# A Nanobody Against Ferrous Iron Transport Protein A

How can a binder cover greasy side chains when acidic ones lie right beside them? Burying a hydrophobic surface is generally rewarding, but a carboxylate stripped of water needs a new polar partner. This site on ferrous iron transport protein A, from Bacillota, presents both kinds of surface.

Target sequence: MEGTLKKGFFSRLKGSTKKKSSIDNLSKGKINKDYRITEIKSHDEELDNFLFSLGCYEGEMITLISILGGNYIINIKDARYSIDKDLASAIKIEGK

Starting nanobody: QVQLQESGGGLVQPGGSLRLSCAASGFAFSKYAMYWVRQAPEKGLEWVSVILSKYGRTYYADSVKGRFTVSRDNAKNTLYLQMNSLKPEDAAQYYCAKKDGRSGPFEFDVRGQGTQVTVSS

Here is the predicted structure of the unmutated complex.
Amino acid sequence: MEGTLKKGFFSRLKGSTKKKSSIDNLSKGKINKDYRITEIKSHDEELDNFLFSLGCYEGEMITLISILGGNYIINIKDARYSIDKDLASAIKIEGK
Amino acid sequence: QVQLQESGGGLVQPGGSLRLSCAASGFAFSKYAMYWVRQAPEKGLEWVSVILSKYGRTYYADSVKGRFTVSRDNAKNTLYLQMNSLKPEDAAQYYCAKKDGRSGPFEFDVRGQGTQVTVSS
Repeated sequence: MEGTLKKGFFSRLKGSTKKKSSIDNLSKGKINKDYRITEIKSHDEELDNFLFSLGCYEGEMITLISILGGNYIINIKDARYSIDKDLASAIKIEGK
Repeated sequence: QVQLQESGGGLVQPGGSLRLSCAASGFAFSKYAMYWVRQAPEKGLEWVSVILSKYGRTYYADSVKGRFTVSRDNAKNTLYLQMNSLKPEDAAQYYCAKKDGRSGPFEFDVRGQGTQVTVSS
């Protein structure tokens, strides 16, 4: 294990090839996959506040339903919304 | 001191159009994102649209996108909702709202009496 360092580069050890695909925001998410929101952060507080008004908080589960013509269709708290790439990029996520 | 007054509702046939207005006072209207929300009988508030204070950016609920257009006139402190191709499922009491920063989901600051939109076949 390369280090006990909290930043942890340890991944070369377990036989899983080091998949380097890091999906860190919803604009990079896979369709029909559930993600947990880790942070809402954009360049604009109004965009962040709008996402909060839809229920997009840290710890909530969100699903990317589809991408149609640059619009991201999301499901959050059992409702569907159409957002653009800027908003989707503001939704930071972690995979399962 | 914040006052919001909606108007422009009415009865229309399916496929018809209405334009709602929201007169605002008591706050710096031009500095706030403004929201349209609606409530059908026995249902909670549903978010319809938002127009941000910067650059006229707008977003819509999926169910109304392409049919509704939100706009604002900061000189008149007035928010508008142009509703085209109205459907029976659009029938509701419509409210404009302002939000206080990081309010919780569906916690819209509804201050006015709303304006009724009725769509009859």

Nothing here is measured: the structures and all changes in binding are a model's predictions. Residues are numbered sequentially along each chain, not by an antibody scheme. Each variant makes one substitution in the best design so far and is compared with it.

## CDR2 and the target's helices

Problem: Binder S53 hydrogen-bonds to target E46 through both its side chain and its backbone. What does S53V do?

Solution: Computed binding goes up, and V53 is carried forward. Its backbone bond remains, while target E46 gains a backbone bond from binder K54 and loses one from binder A33. The branched valine may settle the loop around the carboxylate, making the hydroxyl dispensable.

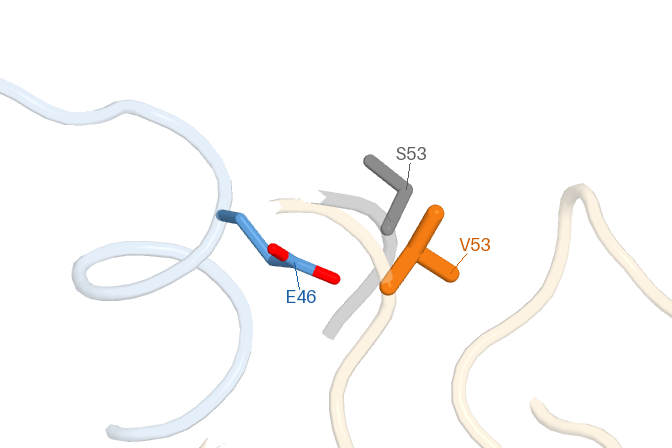
S53V beside target E46, with the old side chain gray, the new one orange and target residues blue. Throughout, dashed lines are the polar contacts of just the one model drawn; a bond that most other predictions lack is treated as absent in the text.

Problem: Binder Y59 lies against target F50, I83, D84 and L87 and hydrogen-bonds to D84. How does Y59K fare?

Solution: The calculation strongly disfavors it and yields no reliable pose. Y59 stays. A positive charge near target D84 apparently cannot replace a ring that covers hydrophobic neighbors.

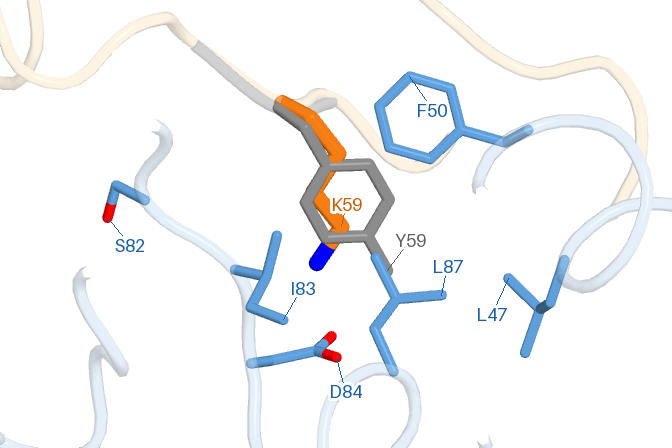
Y59K laid onto the earlier pose, with target L47, F50, S82, I83, D84 and L87.

Problem: Binder L52 rests against target E46. What follows from L52F?

Solution: It is predicted to weaken binding, so leucine remains. The variant's placement is uncertain, but a rigid ring may fit this space poorly.

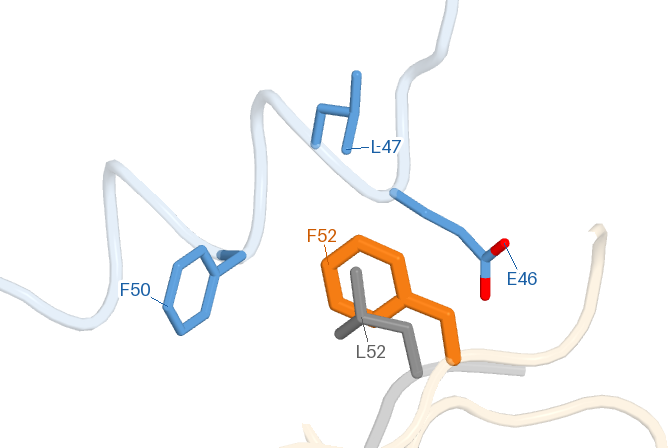
L52F with target E46, L47 and F50.

Problem: What if Y59L puts leucine where the binder's tyrosine meets target F50, I83, D84 and L87?

Solution: Computed binding goes down, and tyrosine is retained. No dependable pose emerges. Hydrophobicity alone seems insufficient, since leucine lacks both the ring's reach and its hydrogen-bonding hydroxyl.

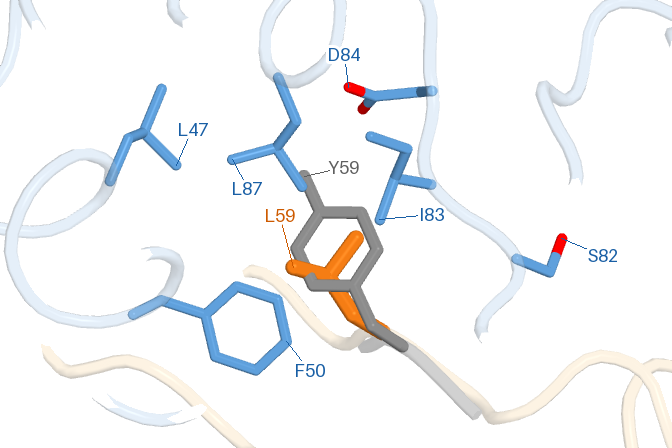
Y59L with target L47, F50, S82, I83, D84 and L87.

## The CDR3 and CDR1 contacts

Problem: Binder G104, in CDR3, only grazes target Y57. Does G104Y make a difference?

Solution: Predicted binding is essentially unchanged, and glycine stays. Tyrosine also just grazes target Y57, so its bulk seems to add little interface.

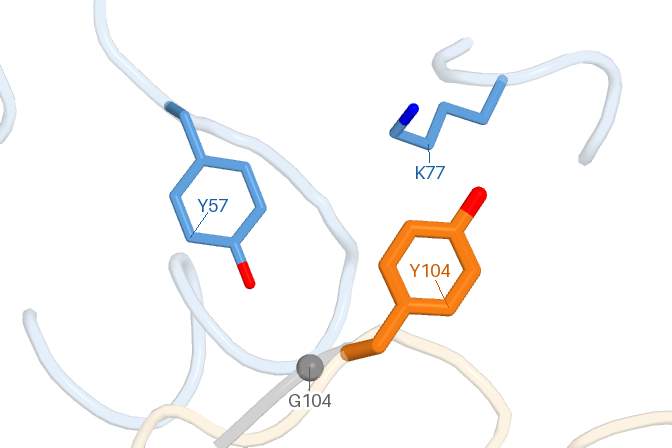
G104Y with target Y57 and K77.

Problem: In the same loop, binder G101 brushes target N49. What comes of G101P?

Solution: The calculation is about indifferent, and the substitution is not kept. Proline does sit more closely against target N49, a reminder that added contact need not improve a design.

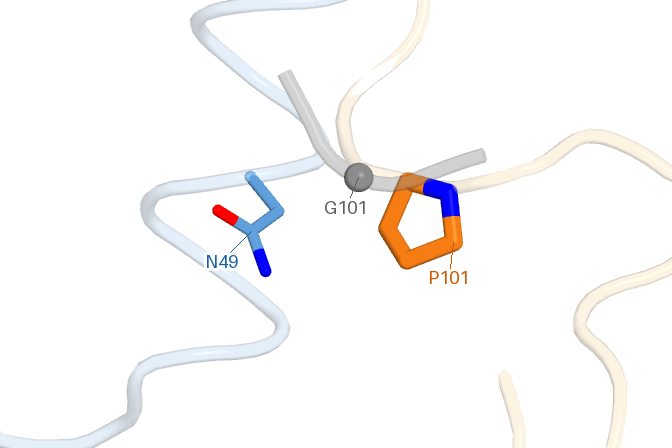
G101P with target N49.

Problem: Binder A33, in CDR1, scarcely reaches target E46. How does A33L compare?

Solution: It is disfavored by the calculation and set aside. With no trustworthy pose, we can only guess that leucine crowds the carboxylate without offering it a hydrogen bond.

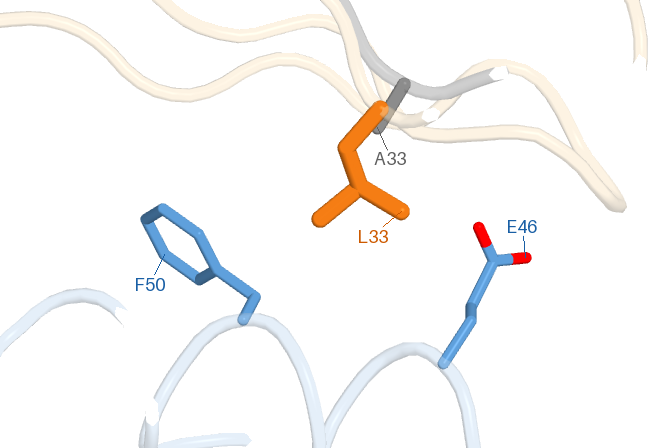
A33L with target E46 and F50.

Problem: Binder P105, in CDR3, leans on target Y57. Which way does P105V move the prediction?

Solution: Computed binding rises, and V105 joins the best design so far. Valine touches target Y57 only faintly, so the contacts do not explain the gain. Replacing proline frees the backbone and restores an amide NH, which may suit this loop.

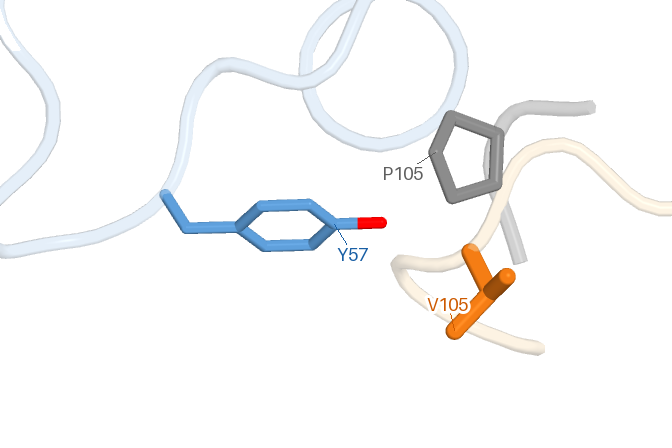
P105V with target Y57, the old binder laid onto the new pose.

## The CDR2 and CDR3 sides of the site

Problem: Binder R57, in CDR2, lies along target L47 and forms salt bridges with target D84 and D86. What happens with R57W?

Solution: Computed binding falls sharply, and arginine stays. The model cannot place this variant reliably. Tryptophan offers hydrophobic surface, but the two aspartates probably need a positive partner.

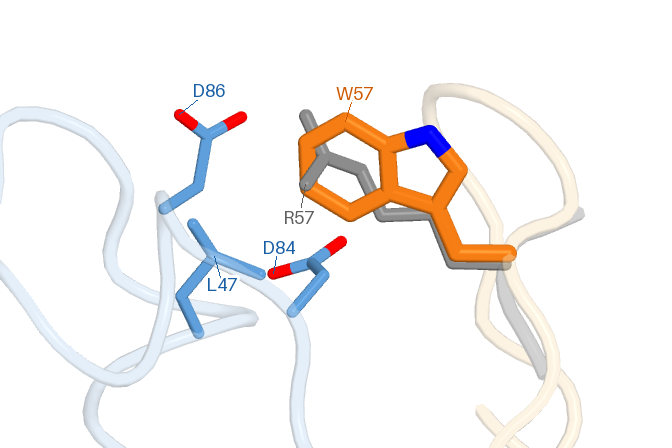
R57W with target L47, D84 and D86.

Problem: And R57Y, which brings a hydroxyl to the position facing target L47, D84 and D86?

Solution: This is predicted to weaken binding greatly and is dropped. The pose is again uncertain; a neutral hydrogen-bond donor seems a poor substitute for arginine's charge.

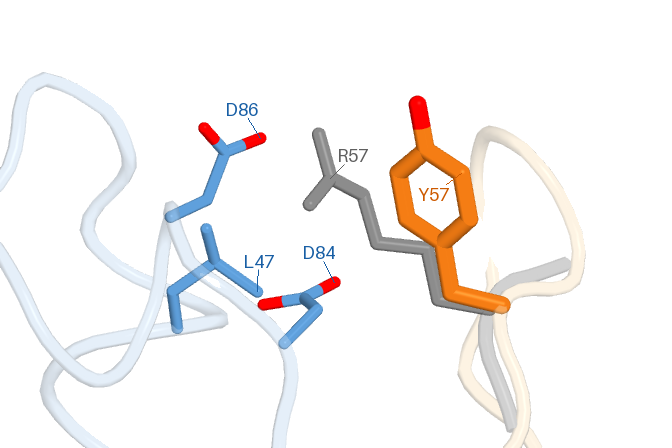
R57Y laid onto the earlier pose, with target L47, D84 and D86.

Problem: Binder G104, now beside V105, still skims target Y57. What does G104N change?

Solution: Computed binding holds about level, so glycine remains. Asparagine lightly touches target S53 and Y57. Binder R102 gains contact with target F52, and binder V105 forms a backbone hydrogen bond with target S53, but binder R57 loses its salt bridge to target D84. These changes may cancel.

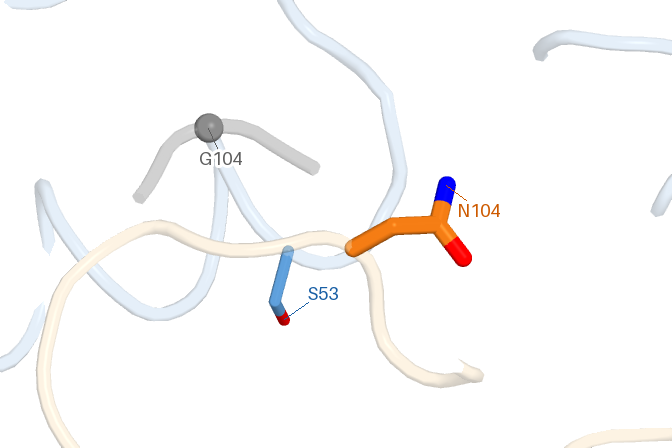
G104N with target S53, the old binder laid onto the new pose.

Problem: L52G removes the binder side chain that rests on target E46. What is the effect?

Solution: The variant is heavily disfavored by the calculation and discarded. It has no dependable pose. Glycine probably leaves a gap and loosens CDR2; together with the phenylalanine result, this suggests that leucine's size and shape matter.

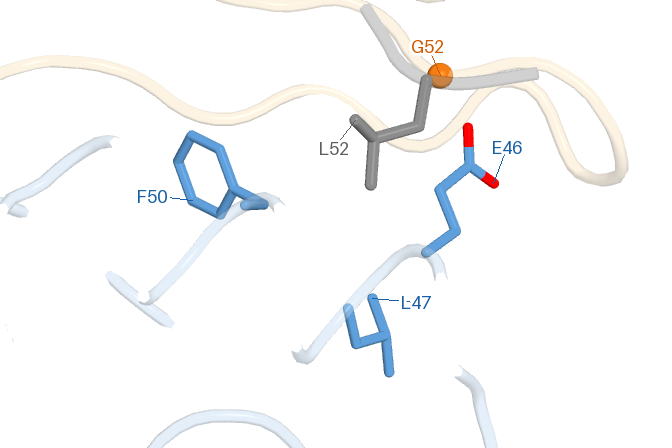
L52G laid onto the earlier pose, with target E46, L47 and F50.

Problem: What about G104L, where the binder's glycine has only a glancing contact with target Y57?

Solution: Computed binding goes down, and glycine is kept. Leucine hardly touches target Y57 either, while binder K99 gains contact with target S53. These contacts do not explain the loss, nor does bulk alone, since tyrosine is tolerated in the earlier design.

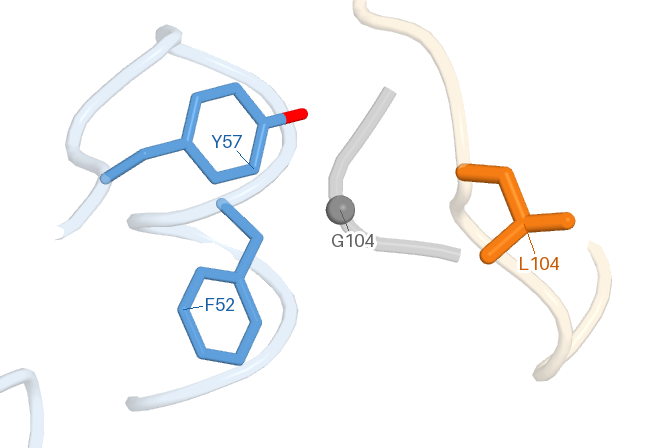
G104L with target F52 and Y57.

## Around target E46 and F50

Problem: Binder A33 still makes only marginal contact with target E46. How does A33W turn out?

Solution: It is predicted to strengthen binding, and W33 is adopted. Tryptophan hydrogen-bonds to target E46 and covers target E46, N49 and F50, while binder Y35 loses its contact with F50. Unlike leucine, the indole pairs a broad, flat face with an NH donor, which likely suits this mixed surface.

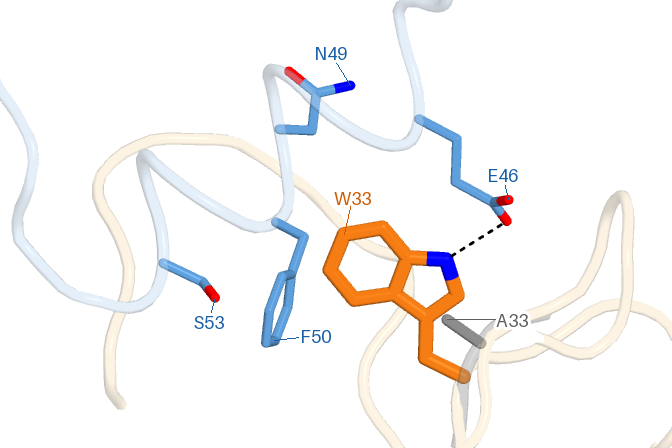
A33W with target E46, N49, F50 and S53.

Problem: With W33 present, binder L52 contacts both E46 and F50 of the target. What does L52G do here?

Solution: Computed binding again drops steeply, with no reliable pose, so leucine stays. The tryptophan apparently cannot make up for its packing.

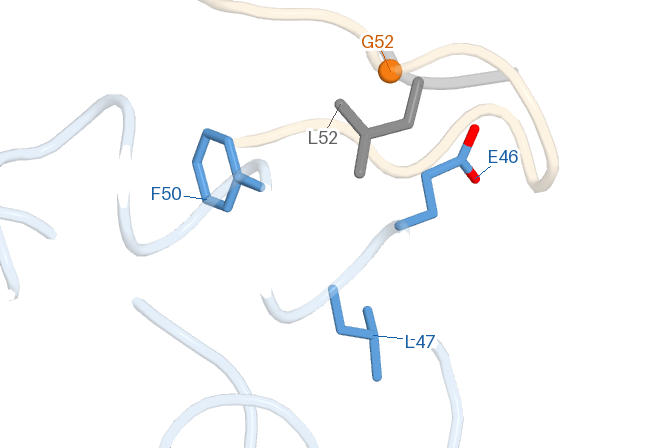
L52G with target E46, L47 and F50.

## The binder's basic side chains

Problem: In the W33 design, binder R57 still touches target L47 and pairs with target D84 and D86. How does R57Y fare in this setting?

Solution: The calculation disfavors it by a wide margin, and arginine remains. The complex is uncertain, but the added CDR1 contacts seem unable to offset the missing charge.

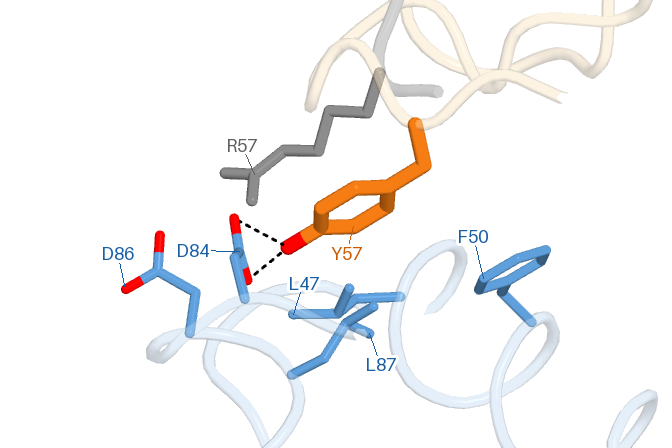
R57Y with target L47, F50, D84, D86 and L87.

Problem: Binder K99, in CDR3, just brushes target S53. What results from K99S?

Solution: The calculation favors it, and S99 is carried forward. Serine makes no persistent target contact, but binder V105 now settles against target S53 with a hydrogen bond between their backbones. Removing the long lysine may let the loop approach more closely.

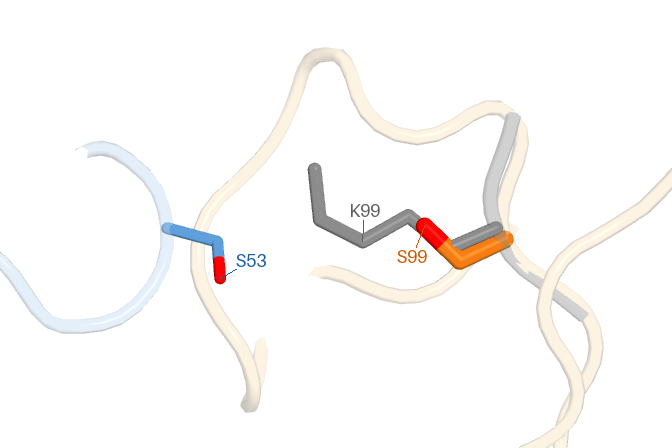
K99S with target S53.

Problem: How does the design respond to R57G, at the binder position that contacts target L47, D84 and D86?

Solution: Computed binding is far lower, and the variant is rejected. Glycine has no lasting contact with the target, and binder Y59 loses both its hydrogen bond and its packing with target D84. Arginine may therefore hold its neighbor in place as well as supply charge.

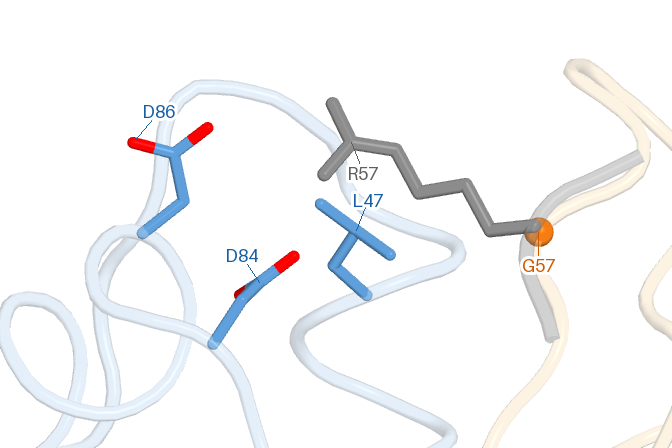
R57G with target L47, D84 and D86.

## The whole interface

The best design overall combines S53V, P105V, A33W and K99S. Its computed binding is far better than that of the starting nanobody, and its interface is predicted with confidence.

Final sequence: QVQLQESGGGLVQPGGSLRLSCAASGFAFSKYWMYWVRQAPEKGLEWVSVILVKYGRTYYADSVKGRFTVSRDNAKNTLYLQMNSLKPEDAAQYYCAKSDGRSGVFEFDVRGQGTQVTVSS

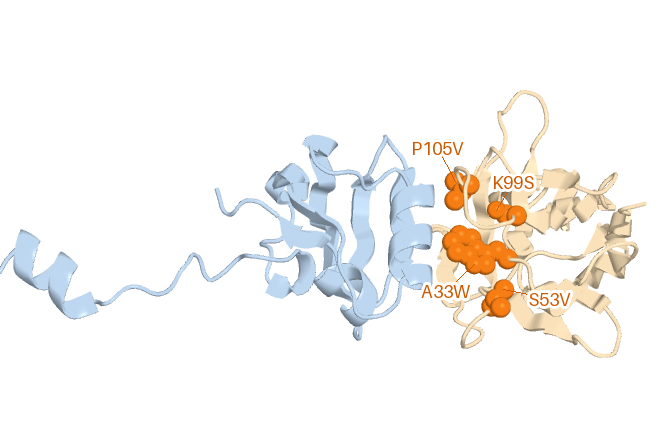
The final complex, with the target pale blue, the binder pale orange and the substituted side chains as orange spheres.

What does this target want from a binder? The predictions favor arginine at binder position 57 to pair with target D84 and D86, and tyrosine at 59 to cover target F50, I83 and L87 while bonding to D84. Over target E46 and F50, they favor leucine at binder position 52 and tryptophan at 33, with the backbone of binder V53 and K54 also bonding to the glutamate. Binder W47 and V50 add cover for target F50, and framework backbone bonds reach target R80 and S82, though no variant tests these positions.

In CDR3, the predictions favor a small serine at 99 and valine at 105, a combination that lets the modelled backbone meet target S53. They give no reason to replace the glycines at 101 and 104. The choices they advise against in the binder are aromatic residues or glycine at 57, lysine or leucine at 59, glycine or phenylalanine at 52, and leucine at 33 or 104.